# Reshaping a nanobody against an archaeal mannose-6-phosphate isomerase

The surface our nanobody covers on this archaeal mannose-6-phosphate isomerase is a stretch of β-strands, rich in valine, isoleucine and leucine and bordered by loops bearing lysine and arginine. All structures and effects on binding here come from computation, not experiment.

The target: MKTNAQNAGNGPKAKRARHSKKHPEPKTDVRPWGKFEEYATNRKVTVKIITVKKGGVLSLQSHKNREEHWVCLDNGLTAIIGNRKIPLRKGQLVIVPKGAKHRMIAKREARFLEISLGHFDENDIVRYEDRYGRAK

The starting nanobody: QVQLQESGGGLVQAGGSLRLSCAASGSISSMIFLGWYRQAPGKLRELVAAIIIGDKIIYADSVKGRFTISRDNAKNTVYLQMNSLKAEDTAVYYCNAMDVENDRLQHYWGQGTQVTVSS

Computed backbone of the complex, before any changes:
């Protein structure tokens, strides 16, 4: 298939992004509590849509090198951030500061948008509780 | 800094249609989130529709099949086509955008446009 590369801007990775409508399929990762679809990953920003099954409970965790902004996309989610328990309404934004303990709990199958700011590093994650025990 | 301005609201009969526009003062092509919220009198603001980076589109259950969100990056404009309007759709509609600038998440909101659906 031909592309319109001759109209691309500067630089290999940036030239198609200015006006390109290419939409790579998100990377999907299935977990016992549901799944997440990763739409952007780089050293500074990671964007995921996370689907949590009815009754699903994500690991209680923290990380020092990134903050997260969560937008509730479906009713039924409750955010645990530090000592606060926050039932979320559709469209509600909450912020998970660097170092804060956090988890998401779903009363029904529900999605949220996670925008992570900062470097993603598996070694930066401290997991305090994992209901499923078999997570990698 | 991006400014957002909604237009296209007004009074419409139930069953009718309206198209809302949200003009941005800067580029919208790389925005992480482009969305429409609404707030009816006495109610909390709620998400209606959004375009998320990677062109994922999300709708509130109450508007699926009736409303269509779209954008025109060349005109820096987000649209909400609203068909089969119901009295329950009466609200102020707000345009919202989110982008990352200088490693911080920036939130932009319009002033809102009134939509009134009469039966």

Numbering runs sequentially along each chain, without an antibody scheme. Substitutions are always in the binder, and each trial is compared with the working design, the best so far.

## D103N/L105I

We begin in CDR3 with D103N/L105I, which is predicted to be neutral. Position 103 gives up its salt bridge to target K44, while I105 keeps the leucine's contacts with H69 and I115 and adds L117. We keep the starting design.

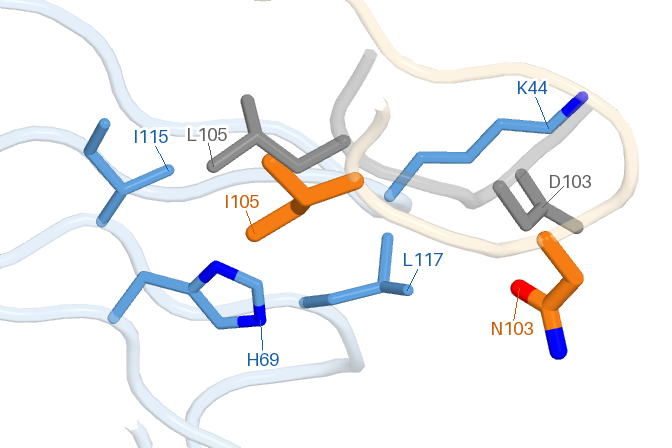
D103N/L105I near target K44, H69, I115 and L117, with old side chains gray, new ones orange and target residues blue. Dashes in these pictures mark polar contacts in a single prediction; the text goes by what most predictions agree on, which may be fewer bonds.

## V100L/H107L

With V100L/H107L, predicted affinity falls. In CDR3, V100 rests on target V45 and L117, and H107 on L93. The variant has no reliable modelled pose, so we cannot tell which leucine is responsible.

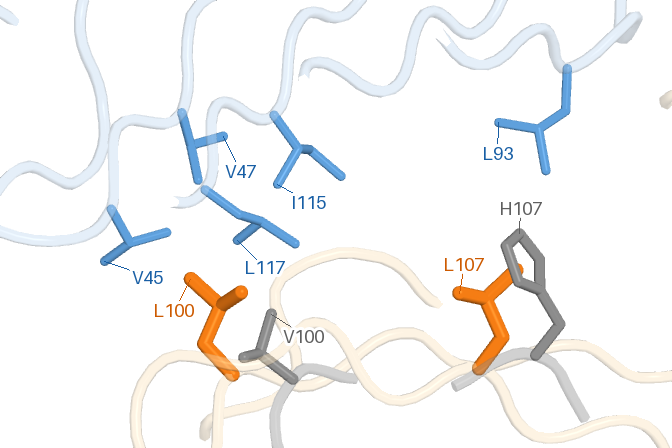
V100L/H107L with target V45, V47, L93, I115 and L117.

## D103N

On its own, D103N leaves predicted affinity about the same. The uncharged asparagine only grazes target K44, suggesting that the salt bridge contributes little, as is common for exposed ion pairs. We do not adopt it.

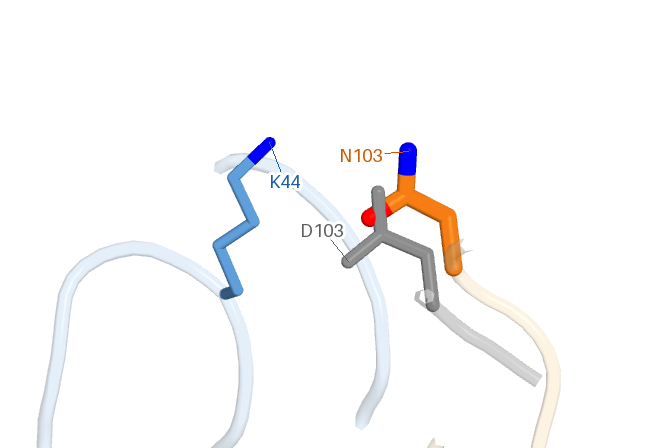
D103N beside target K44.

## G54S/V100A

G54S/V100A is also predicted to be neutral. In CDR2, serine settles against target H23 and Y39, which glycine only brushed, and makes a backbone hydrogen bond to H23. Alanine, meanwhile, scarcely reaches V45 and L117. Gain and loss may cancel, and the working design stands.

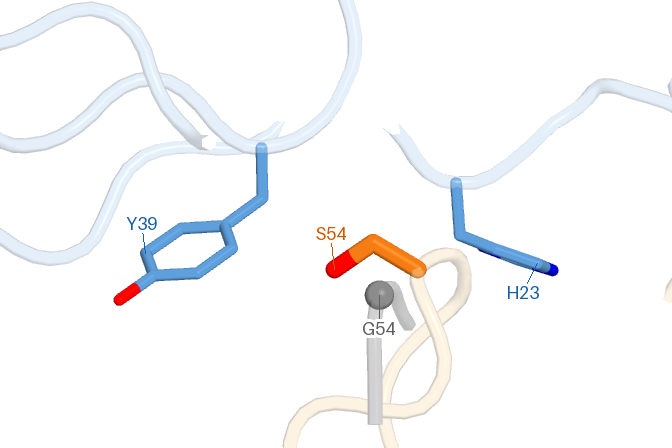
G54S near target H23 and Y39.

## I32T/I52F

I32T/I52F is predicted to weaken binding. In CDR1, position 32 keeps target I115 but trades V47 for V45. In CDR2, the phenylalanine leaves L73 and reaches Y39 and V47. The binder shifts, and its framework Y37 loses a hydrogen bond to the target's G91 backbone. Either added polarity or added bulk could be the cause.

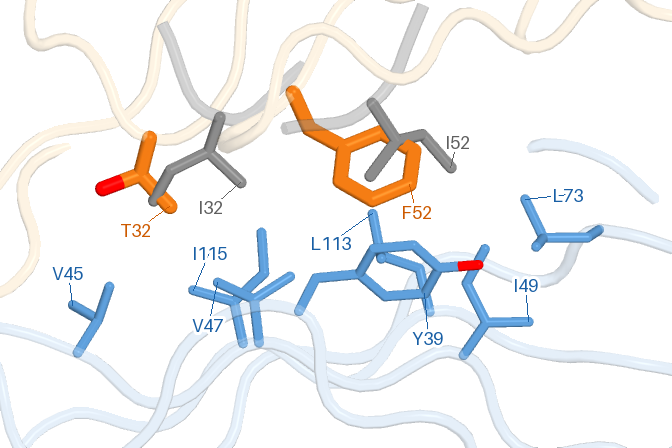
I32T/I52F among target Y39, V45, V47, I49, L73, L113 and I115.

## I32R/Y59W

Predicted affinity falls with I32R/Y59W, and no dependable pose emerges. Arginine brings charge where isoleucine lay on target V47 and I115, plausibly a poor match. But tryptophan also enlarges a CDR2 residue at the edge of K90, so the cause stays open.

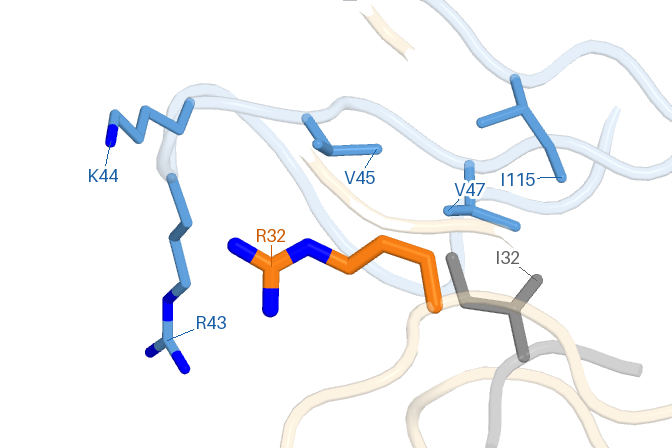
I32R with target R43, K44, V45, V47 and I115.

## I32R/I52L

I32R/I52L is predicted to be strongly deleterious, again without a trustworthy pose. The recurring arginine is a suspect, though leucine's different branching could also disturb the fit that I52 has with target I49, L73 and L113.

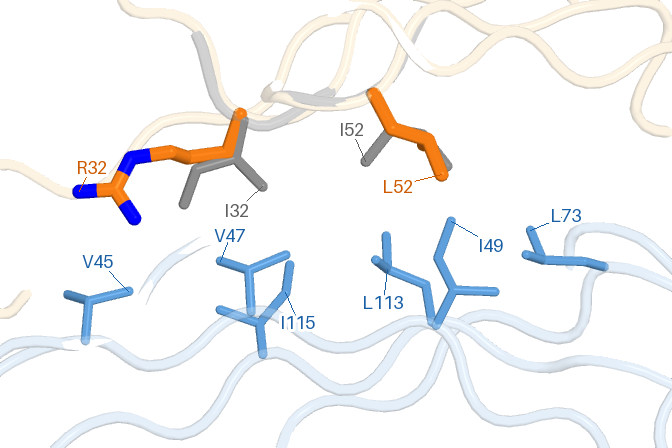
I32R/I52L laid onto the earlier pose, with target V45, V47, I49, L73, L113 and I115.

## V100I/D103V

V100I/D103V is predicted to strengthen binding. Isoleucine retains target V45 and L117 and extends to I115. Valine gives up the salt bridge but packs against K44, V45 and L117. As the pose adjusts, binder I53 gains a backbone hydrogen bond to H23. The pair probably covers this nonpolar patch more fully, and it becomes our working design.

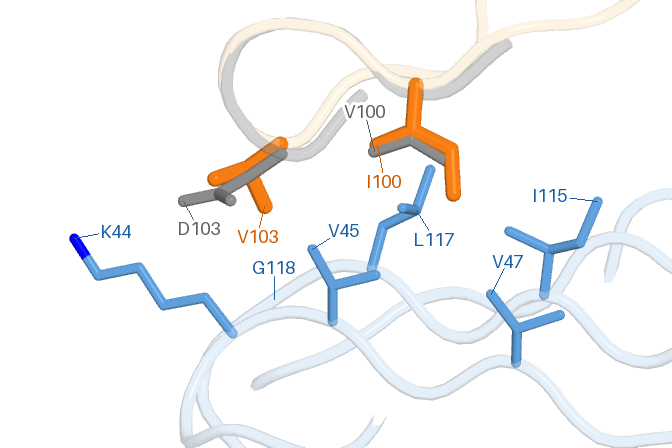
V100I/D103V with target K44, V45, I115 and L117, the old binder laid onto the new pose.

## I28T

For I28T, in CDR1, predicted affinity falls. Neither residue touches the target steadily, so the contacts offer no explanation. An effect on the loop's shape is possible, and we keep isoleucine.

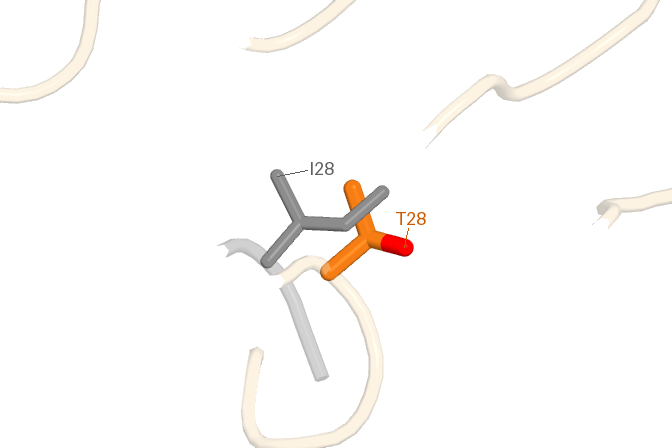
I28T, with no target residue close enough to draw.

## I100T/L105V

I100T/L105V is predicted to be deleterious. The smaller, polar threonine holds target V45 but lets go of I115 and L117, although V105 keeps H69 and I115 and picks up L117. CDR2 also loses hydrogen bonds to H23 and Y39. Thinner nonpolar cover at 100 may contribute, but the pair does not isolate it.

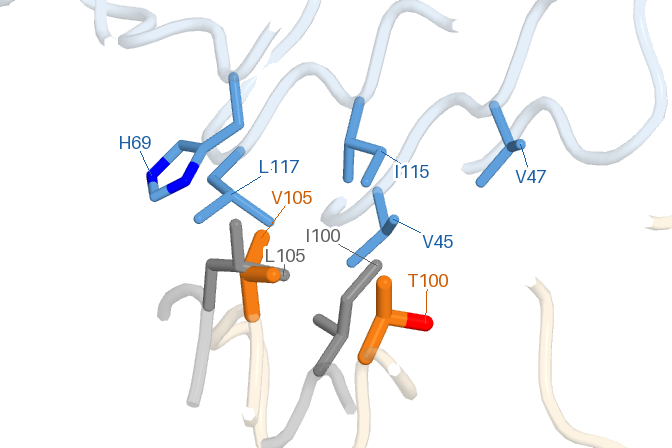
I100T/L105V against target V45, V47, H69, I115 and L117.

## K56W/I100F

Predicted affinity falls sharply with K56W/I100F. In CDR2, K56 hydrogen-bonds to target Y39 and lies on I49, while I100 fits against V45, I115 and L117. Large rings may crowd either site, but with no credible pose that remains an inference.

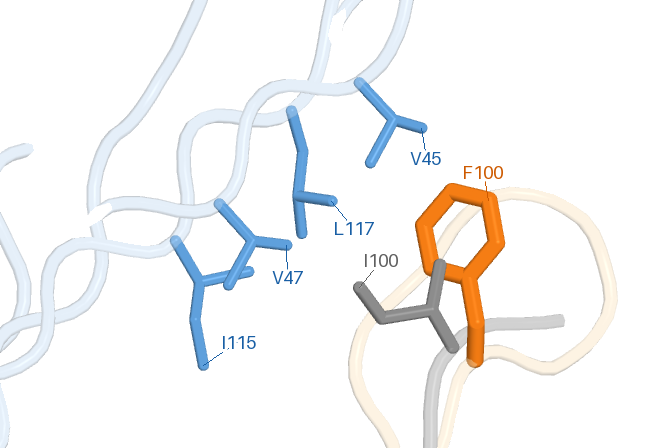
I100F laid onto the earlier pose, with target V45, V47, I115 and L117.

## V103G/R104F

V103G/R104F is predicted to weaken binding greatly. Glycine forfeits the valine's packing on target K44, V45 and L117, and phenylalanine, like the arginine before it, only skims L117. Binder I53 also slips off H23 and Y39. Lost packing and a more flexible CDR3 are plausible causes.

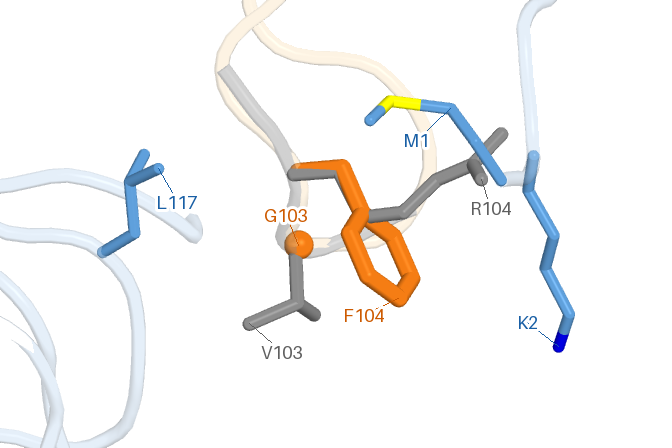
V103G/R104F with target M1, K2 and L117, the old binder laid onto the new pose.

## I58A

I58A, in CDR2, is predicted to be beneficial. Isoleucine packs on target L73, whereas alanine makes only light contact with L73 and R111. The binder resettles: K56 exchanges its hydrogen bond to Y39 for a salt bridge with E37, I52 gains I49, and M98 gains L93, while L44 leaves R89 and I53 loses its hydrogen bond to H23. Trimming the side chain seems to permit better seating overall, and we carry it forward.

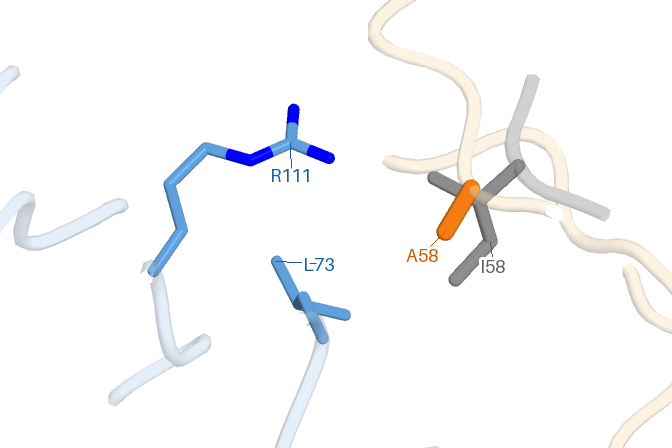
I58A beside target L73 and R111.

## I52V/A58E

I52V/A58E makes no appreciable difference to predicted affinity. Valine keeps target L113 but loses I49 and L73. Glutamate forms salt bridges with K90 and R111, yet sits near the like-charged D74, and binder D61 loses its own bridge to K90. These effects may offset one another, and we retain I52 and A58.

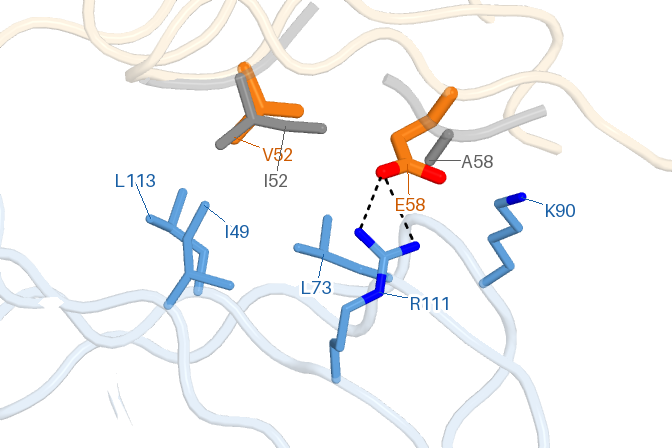
I52V/A58E with target I49, L73, K90, R111 and L113.

## Y59E/H107Q

With Y59E/H107Q, predicted affinity rises. Position 59 keeps its backbone hydrogen bond to target K90, position 107 stays at the fringe of L93, and binder A58 now packs on L73. Glutamate may suit the positive surroundings, but it forms no salt bridge, and the contacts do little to explain the gain. We keep both substitutions.

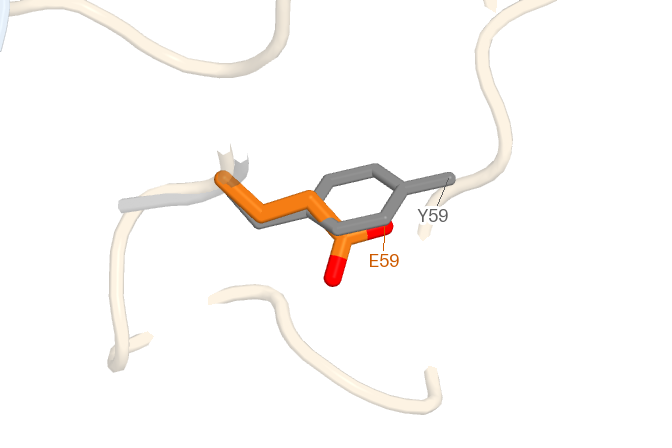
Y59E, with no target residue near enough to be shown.

## What this target wants

The best design carries I58A/Y59E/V100I/D103V/H107Q. It has a confidently modelled interface and is predicted to bind far more strongly than the starting nanobody.

Its sequence: QVQLQESGGGLVQAGGSLRLSCAASGSISSMIFLGWYRQAPGKLRELVAAIIIGDKIAEADSVKGRFTISRDNAKNTVYLQMNSLKAEDTAVYYCNAMDIENVRLQQYWGQGTQVTVSS

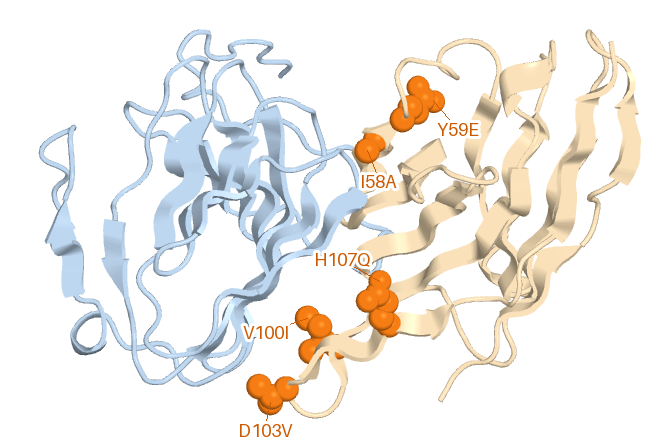
The final complex, with the target pale blue, the binder pale orange and side chains that differ from the start as orange spheres.

The predictions favor medium-sized aliphatic side chains over the target's strands. Binder I32, I100, V103 and L105 together cover V45, I115 and L117. I52 and I53 cover V47, I49, L73 and L113, and M98 covers V71 and L93. At 58, alanine is preferred to isoleucine.

Around that core, the favored design places polar partners: binder K56 with target E37, D61 and the E59 backbone with K90, and Y37 with the G91 backbone. An extra salt bridge, however, need not raise predicted affinity.

The predictions argue against threonine at 28 and, more tentatively because these came in pairs, against arginine or threonine at 32, aromatic rings at 52, 56 or 100, leucine or threonine at 100, and glycine at 103.